A binder for this site has to pair with several positive charges while also covering greasy surface, including the long hydrocarbon stems that carry those charges. The target is the lysozyme inhibitor LprI-like N-terminal domain-containing protein from uncultured Sulfurovum sp., and the site is a mostly helical face where arginines and lysines mingle with amides and leucines.

Target sequence: MKKTITLCLALLLGTSIYALAEGGIECKEDGTQMEMNKCAYDDFLRADRELNHIYQALRRAKRENILYLRNLRKAQKAWLVYRDADLDAQFSCEGGDLRSCFGSMYGLSLNSAKAELTNQRIKILREQLEEANL

Starting minibinder, 82 residues: QEYDIADLGVPPSSKAFVALNAFLDYLNAKQNGKDAEPPIEDFDEEDYKLMYRAIKASGNKELLEELLKAMEKRGVPIPEDD

Co-folded model of the target and the binder:
Amino acid sequence: MKKTITLCLALLLGTSIYALAEGGIECKEDGTQMEMNKCAYDDFLRADRELNHIYQALRRAKRENILYLRNLRKAQKAWLVYRDADLDAQFSCEGGDLRSCFGSMYGLSLNSAKAELTNQRIKILREQLEEANL
Amino acid sequence: QEYDIADLGVPPSSKAFVALNAFLDYLNAKQNGKDAEPPIEDFDEEDYKLMYRAIKASGNKELLEELLKAMEKRGVPIPEDD
């Protein structure tokens, strides 16, 4: 049993070190454009995970209010449509050559806009979750 | 016996995720002898298409069977496979 546990732990540590050595683009605020773009992507992913946490907590807190749950579902669907349409407008690019339209900052600008829209939705839903928990 | 959306591998900021949460609520209420909520009419054809593709990709045959029953009841055609 001890040998088996030690072997599993060593494999997990070795796998993690190997994966880090393979290297992906890391977020560096003072790095290359790609590294700065990664920072904005990581900010969006954090916002996306927080939105999911709030949305699920709100559904659970309101699970006995059937009308609220139906309306929340409709609102979330509409918000996703709105978010995507708003991003399409902000990043309109005739001919599809994003580098010509937006330069090397496109990834940073897109992900910052996604994070901002997501943070606005989080604020609205968090207030409702706080009220549900009173 | 209870269905969990985590088993389906669907991104949280997606229409599929929103639809599946609601459909799993419906199935879990039904299995616990409660009134079916949300009602099956709350799902539109796009919802069913998104749920079908996600559930089929997950390999969950029991959940797929339940979805197909709901789709038949609503008269929604089975999405074509590529």
């Amino acid at each position: 049993m001890k040998k088996t546990i030690t072997l599993c732990l060593a494999l997990l540590l070795g796998t993690s070190i190997y994966a880090l050595a393979e290297g992906g683009i890391e977020c560096k605020e003072d790095g290359t454009q790609m590294e700065m773009n990664k920072c904005a992507y990581d900010d969006f992913l954090r916002a996306d995970r927080e939105l999911n946490h709030i949305y699920q907590a709100l559904r659970r807190a309101k699970r006995e209010n059937i009308l609220y749950l139906r309306n929340l579902r409709k609102a979330q669907k509409a918000w996703l449509v709105y978010r995507d349409a708003d991003l399409d407008a902000q990043f309109s690019c005739e001919g599809g050559d994003l580098r010509s339209c937006f330069g090397s900052m496109y990834g940073l600008s897109l992900n910052s806009a996604k994070a901002e829209l997501t943070n606005q939705r989080i604020k609205i839903l968090r207030e409702q979750l706080e009220e549900a928990n009173l | 016996q209870e269905y969990d959306i985590a088993d389906l591998g669907v991104p949280p900021s997606s229409k599929a995720f929103v639809a599946l949460n609601a459909f799993l609520d419906y199935l879990n209420a039904k299995q616990n002898g409660k009134d079916a909520e949300p009602p099956i009419e709350d799902f539109d054809e796009e919802d069913y298409k998104l749920m079908y593709r996600a559930i089929k990709a997950s390999g969950n045959k029991e959940l797929l069977e339940e979805l197909l029953k709901a789709m038949e009841k609503r008269g929604v055609p089975i999405p074509e496979d590529d």

All structures and binding effects here are computed estimates that only experiments could confirm. Each design makes swaps in the current lead, the best binder so far, and is compared with it.

Q: Binder Val18, in helix 1, rests against target Arg73 and Gln76. What does V18M do?

A: It is predicted to weaken binding. No reliable pose emerges, so a poor fit for the longer methionine is only a guess.

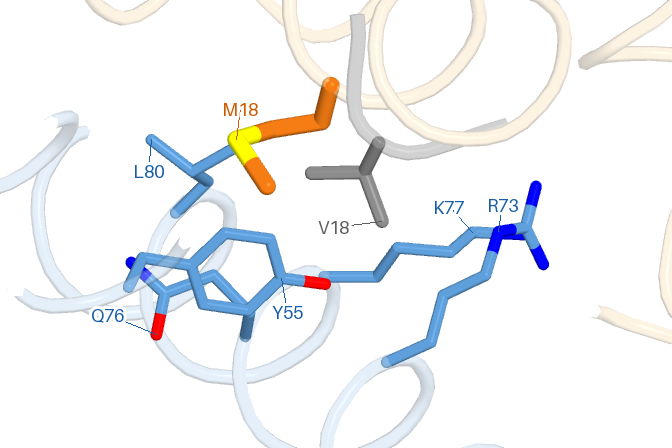
V18M near target Arg73 and Gln76, with the old side chain gray, the new one orange and target residues blue. The close-ups each come from a single predicted structure, whose polar contacts are dashed; some don't hold up in repeat predictions, and the text doesn't count them.

Q: Binder Glu37, in helix 2, touches target Ile66 and forms a salt bridge with Arg70. How does E37W fare?

A: Predicted binding is essentially unchanged, and the starting design stays. Tryptophan covers target Ile66 and Leu69, but the salt bridge and some contacts elsewhere disappear, perhaps cancelling the gain.

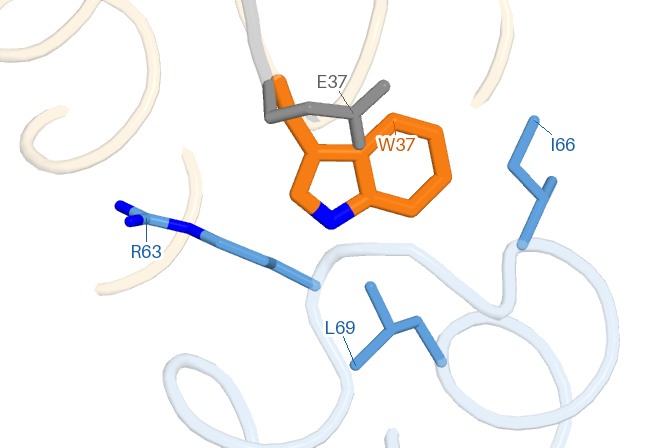
E37W beside target Arg63, Ile66 and Leu69.

Q: Binder Asp25, in helix 1, pairs with the charge of target Arg59. What if D25E lengthens it?

A: The modelled interaction gets stronger, and this becomes the current lead. Glu25 keeps the salt bridge and also lies against Arg59, while the pose shifts and binder Asn21 lets go of that arginine. The extra methylene probably allows packing and charge pairing together.

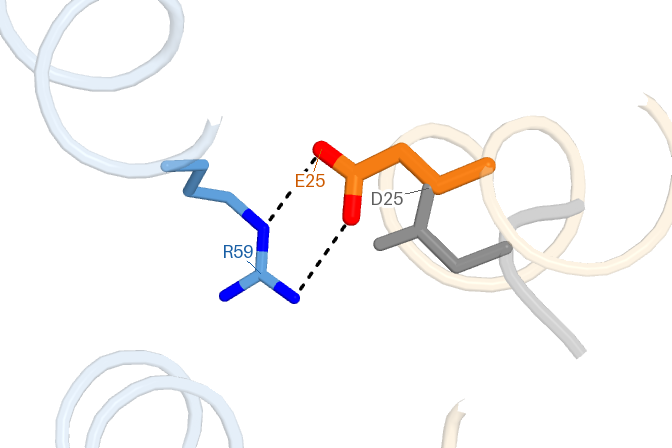
D25E beside target Arg59.

Q: Binder Asn21, in helix 1, still hydrogen-bonds to target Gln56. What follows from N21K?

A: This design is far less likely to bind, by the model, and has no dependable pose. Repulsion between lysine and nearby target Arg59 is one possible cause.

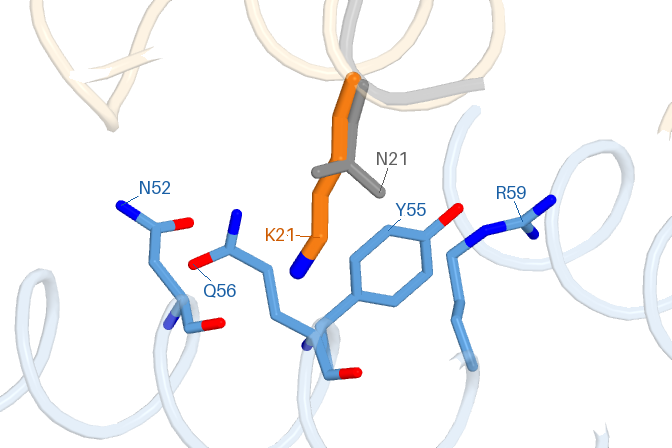
N21K near target Tyr55, Gln56 and Arg59.

Q: What about N21E, which offers target Gln56 an acid in place of that amide?

A: Predicted binding is reduced. Glu21 keeps the hydrogen bond and binder Pro39 regains target Arg70, but binder Glu25 loses its packing against target Arg59. A second acid so close may disturb Glu25.

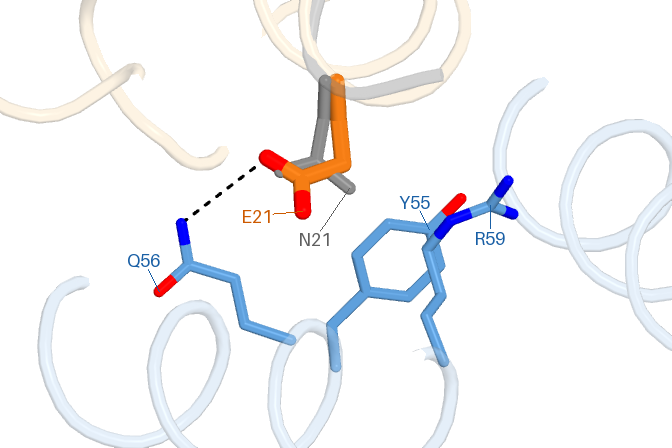
N21E near target Tyr55, Gln56 and Arg59.

Q: Binder Ser13, in a loop, hydrogen-bonds to target Asp48 and, through backbone, Arg83. Binder Phe17, in helix 1, touches target Asn52, Tyr55 and Gln56, while Pro39 in binder helix 2 has no steady partner. What does S13V/F17Y/P39Y do?

A: Predicted binding is improved, and all three swaps enter the current lead. Val13 meets target Asp48 and Leu51, Tyr17 hydrogen-bonds to target Asn52 and Gln56, and Tyr39 joins binder Pro38 on target Ile66. In the shifted pose, binder Glu41 pairs with target Arg70, and binder Asp42 leaves it for Arg73. Added packing and hydrogen bonding may both help, but no single swap can be credited.

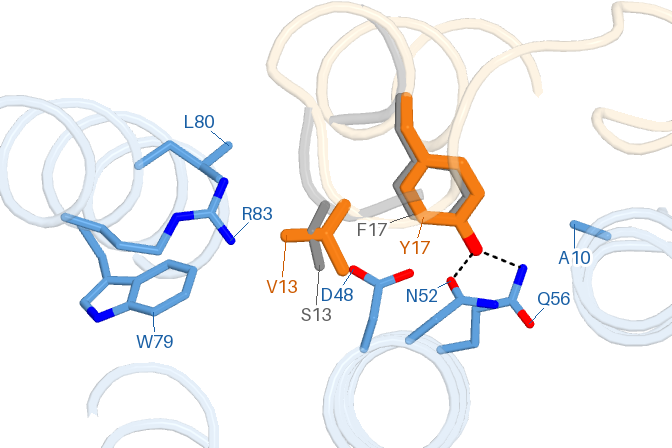
S13V and F17Y with target Asp48, Asn52, Gln56 and Arg83.

Q: Binder Gln1 has no steady contact, Val18 touches target Arg73 and Gln76, and Asp47 in binder helix 3 pairs with target Arg73 and Lys77. How does Q1I/V18L/D47N compare?

A: The modelled interaction gets weaker. The pose shifts, Ile1 stays free, and Leu18 reaches target Tyr55, Gln76, Lys77 and Leu80. Asn47 holds only a hydrogen bond to target Arg73, so the lost salt bridges may outweigh the wider packing.

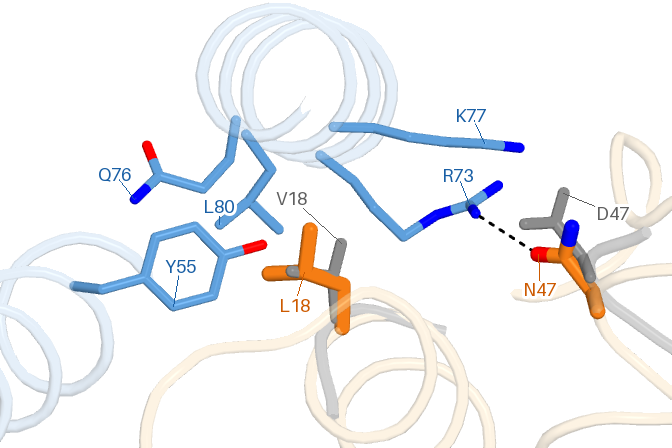
V18L and D47N with target Arg73, Gln76 and Lys77.

Q: Binder Ile40, in helix 2, makes no lasting contact with the target. What comes of I40L?

A: The design is more likely to bind, by the model, and becomes the current lead. Leu40 has no steady partner either, but binder Asp42 trades its salt bridge with target Arg73 for one with Arg70 and settles against Lys74. The effect seems indirect, and the contacts do not fully explain it.

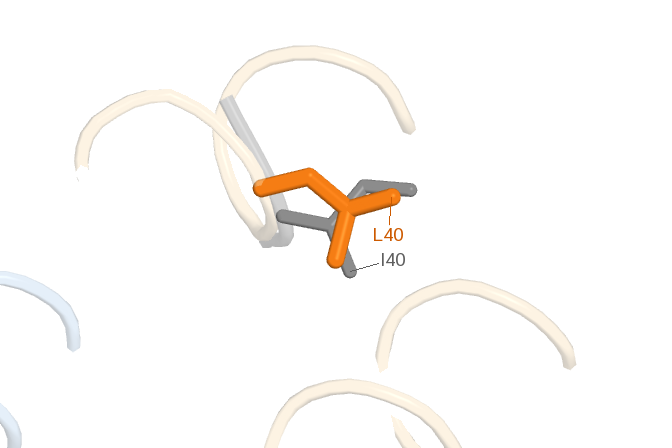
I40L, with no target residue near enough to draw.

Q: Binder Ser14, in a loop, grazes target Leu80, binder Asn21 now only brushes target Tyr55, Gln56 and Arg59, and binder Pro38 touches target Ile66. What does S14F/N21L/P38W bring?

A: Predicted binding stays about level, so the swaps are dropped. On the target, Phe14 covers Leu51, Asn52, Gln76 and Leu80, Leu21 meets Tyr55 and Gln56, and Trp38 spans Ile66, Leu69 and Arg70. The pose shifts and binder Val13 and Val18 lose contacts, which may offset the gains.

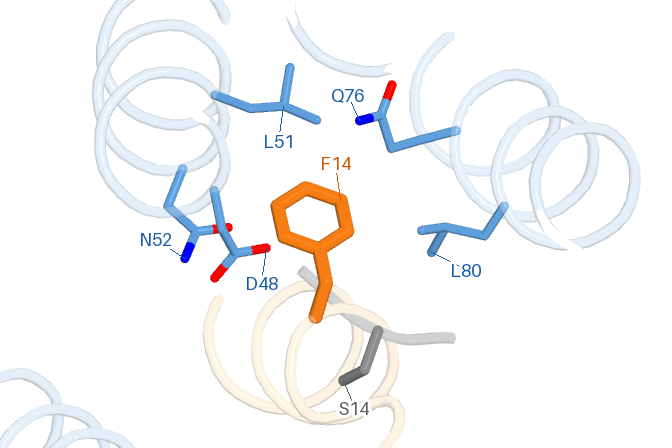
S14F among target Leu51, Asn52, Gln76 and Leu80.

Q: Binder Val13 sits against target Asp48, Leu51 and Trp79. What if V13S restores serine?

A: Predicted binding is about unchanged, and the current lead keeps valine. Serine recovers its hydrogen bond to target Asp48, apparently a fair exchange for packing. The earlier triple swap may therefore owe more to one or both tyrosines.

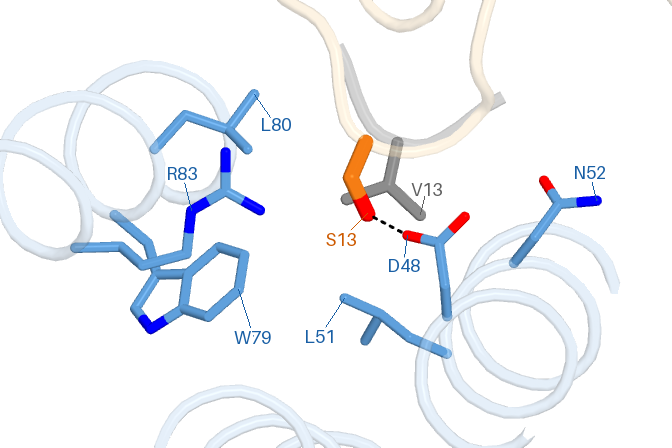
V13S beside target Asp48, Leu51 and Trp79.

Q: Binder Asp42, in a loop, pairs with target Arg70 and Lys74, and binder Asp47 with Arg73 and Lys77, while binder Asn21 makes only glancing contact. How does N21Q/D42W/D47E fare?

A: The combination is predicted to weaken binding. In a shifted pose, Gln21 hydrogen-bonds to target Gln56, Glu47 keeps both salt bridges, and Trp42 lies across target Ile66, Leu69, Arg70 and Arg73. Losing the charge at position 42 is a plausible cause, though it is not isolated.

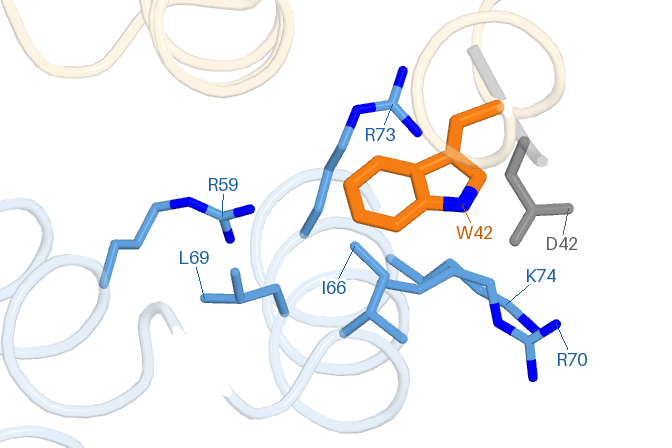
D42W with target Ile66, Leu69, Arg70, Arg73 and Lys74.

Q: Binder Lys15, in helix 1, touches target Leu80, binder Tyr17 now just skims target Asn52 and Gln56, and binder Tyr39 rests on target Ile66. What does K15F/Y17Q/Y39W do?

A: The modelled interaction holds about steady, and the current lead stays. Phe15 covers target Lys77, Leu80 and Val81, Gln17 hydrogen-bonds to target Asn52, and Trp39 keeps target Ile66. Binder Glu41 and Asp42 lose packing as the pose moves, possibly balancing the additions.

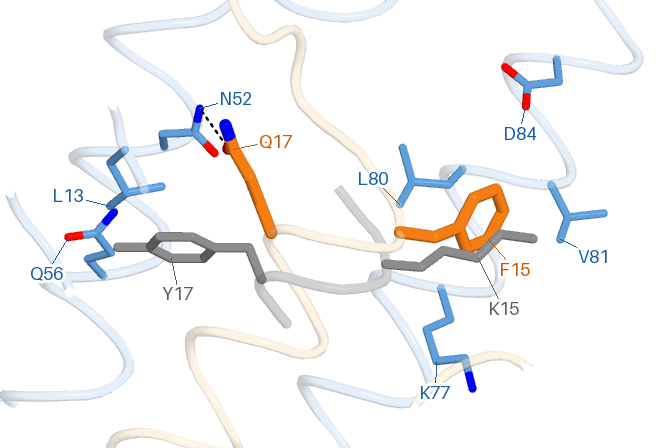
K15F and Y17Q with target Asn52, Lys77, Leu80 and Val81.

Q: Binder Asn21 and Ala22 both lightly touch target Arg59, among other neighbours, and binder Asp47 pairs with target Arg73 and Lys77. What follows from N21D/A22G/D47N?

A: Predicted binding is greatly reduced, with no trustworthy pose. Glycine may loosen helix 1 and asparagine removes a charge, but the three effects cannot be separated.

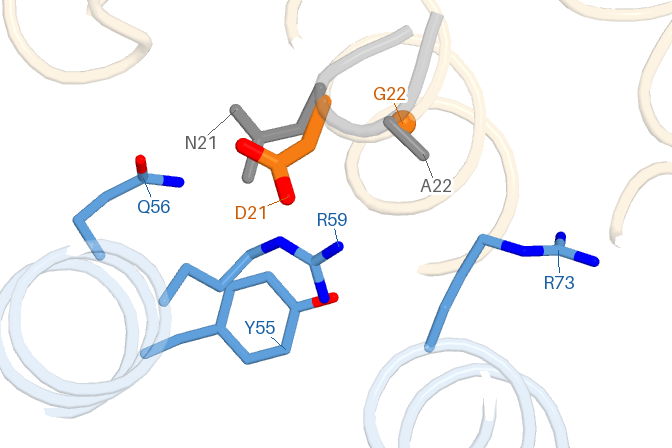
N21D and A22G near target Tyr55, Gln56, Arg59 and Arg73.

Q: Binder Phe43, in a loop, lies against target Arg73. How does F43T compare?

A: The modelled interaction gets much weaker. Threonine hydrogen-bonds to Arg73, and binder Ala22 meets that arginine in a shifted pose. A small polar group seems a poor substitute for a broad ring.

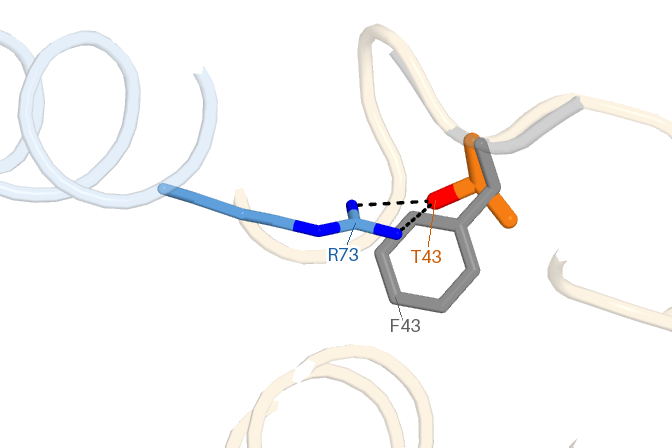
F43T beside target Arg73.

Q: Binder Val18 and Phe43 both touch target Arg73, and binder Pro38 touches target Ile66. What comes of V18Q/P38S/F43L?

A: By the model, this design is much less likely to bind. No pose is reliable enough to interpret, though altering three nonpolar contacts at once could strip away much of the packing.

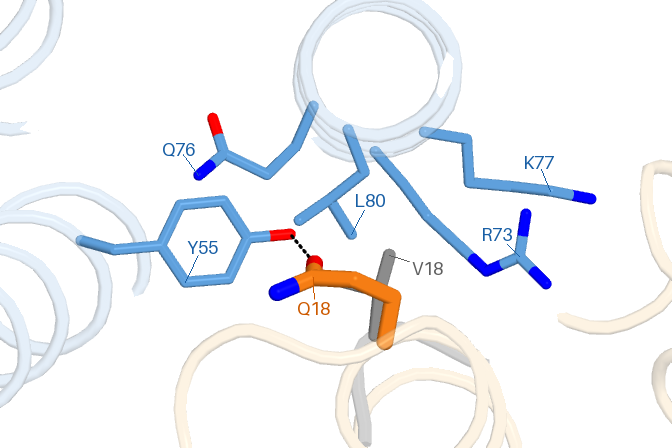
V18Q near target Tyr55, Arg73 and Gln76.

Q: Binder Ser14 grazes target Leu80, binder Pro38 rests on target Ile66, and Glu46 in binder helix 3 brushes target Lys77. What does S14L/P38A/E46P do?

A: It is predicted to weaken binding sharply. Leu14 gains target Asp48, Leu51, Asn52, Tyr55 and Gln76, Ala38 meets target Arg70, and Pro46 has no steady partner. The pose shifts and binder Val13 and Lys15 lose packing. That displacement, or proline straining helix 3, might be responsible.

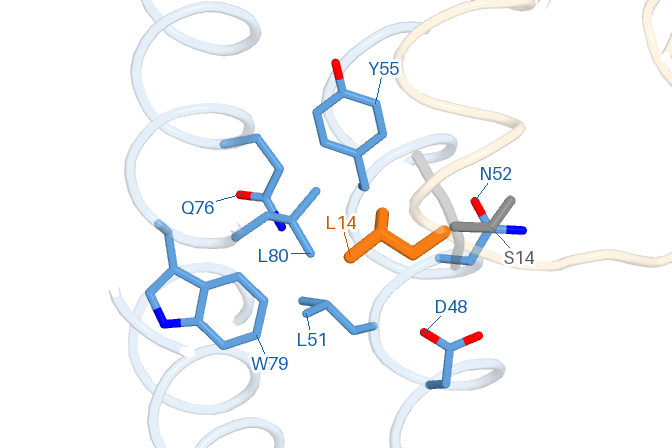
S14L among target Asp48, Leu51, Asn52, Tyr55 and Gln76.

Q: What if F43R replaces the binder ring that lies against target Arg73?

A: Predicted binding is reduced by a wide margin, and no convincing pose is found. Like charges probably repel, compounding the loss of the ring.

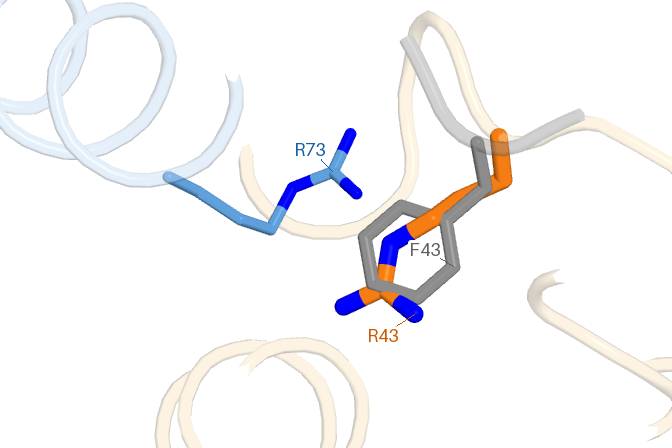
F43R beside target Arg73.

Q: Binder Tyr17 and Asn21 skim the patch around target Gln56, and Glu41 in binder helix 2 leans on target Arg70. How does Y17A/N21M/E41L fare?

A: The design is less likely to bind, by the model. The pose shifts, Ala17 has no steady contact, Met21 meets target Tyr55 and Gln56, and Leu41 stays on target Arg70. Removing a ring, and an acid beside an arginine, may cost more than methionine adds.

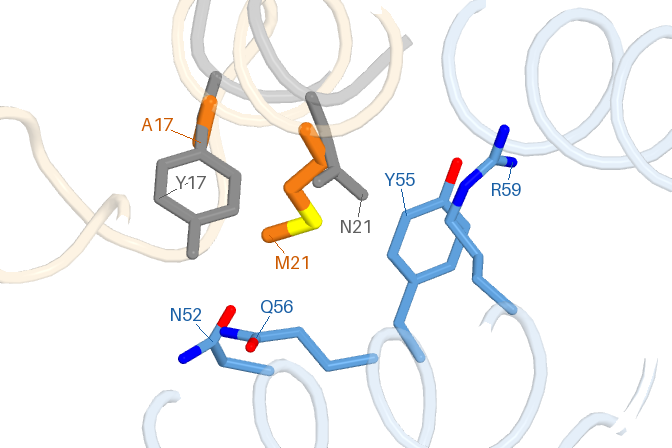
N21M and Y17A near target Asn52, Tyr55 and Gln56.

Q: Binder Phe43 offers target Arg73 a nonpolar surface. What happens with F43L?

A: The modelled interaction gets far weaker. Leucine still touches Arg73, and binder Asn21 gains a hydrogen bond to target Gln56 in a shifted pose. Greasiness alone thus seems insufficient, and the flat aromatic face may supply a cation–π attraction to the arginine.

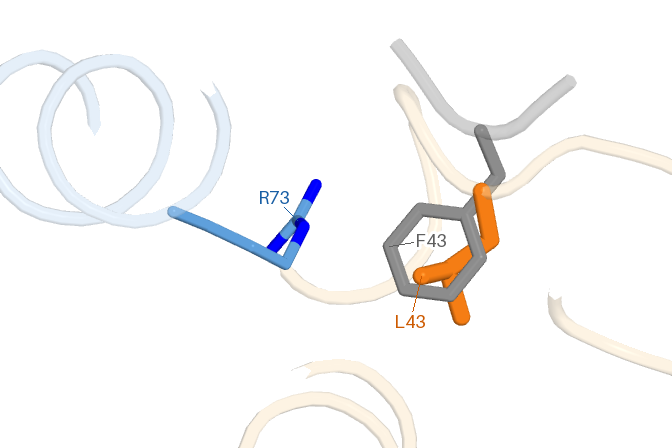
F43L beside target Arg73.

The best design overall carries S13V/F17Y/D25E/P39Y/I40L. By the model, it is far more likely to bind than the start, and its interface is predicted with confidence.

Final sequence: QEYDIADLGVPPVSKAYVALNAFLEYLNAKQNGKDAEPYLEDFDEEDYKLMYRAIKASGNKELLEELLKAMEKRGVPIPEDD

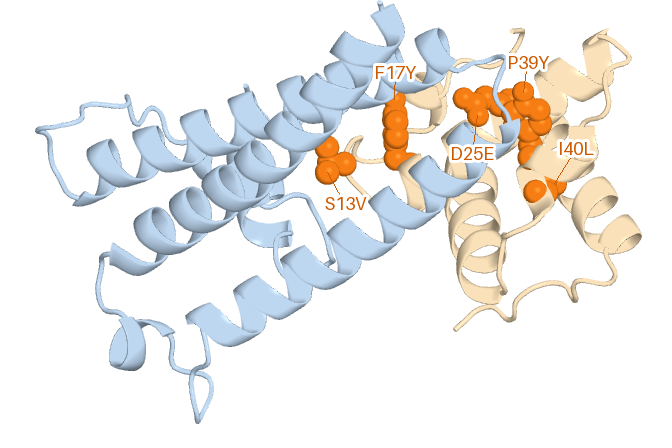
The final complex, with the target pale blue, the binder pale orange and side chains that differ from the start as orange spheres.

The predictions favor, most clearly, phenylalanine at binder position 43 against target Arg73, where threonine, arginine and leucine each carry a large penalty. They also favor acids facing the target's positive charges: Glu25 for target Arg59, Asp42 for target Arg70 and Lys74, and Asp47 for target Arg73 and Lys77. The evidence at 42 and 47 comes from combined swaps, and binder Asp44, which also pairs with target Lys77, is untested.

Around these, the favored binder has a compact Val18, Pro38 and Tyr39 over target Ile66, Tyr17 near the target's amides, and Leu40 acting indirectly. Position 13 accepts valine or serine. The predictions argue against lysine or glutamate at 21, methionine at 18, and adding bulk merely to cover more surface, since new contacts here often come at the price of existing ones.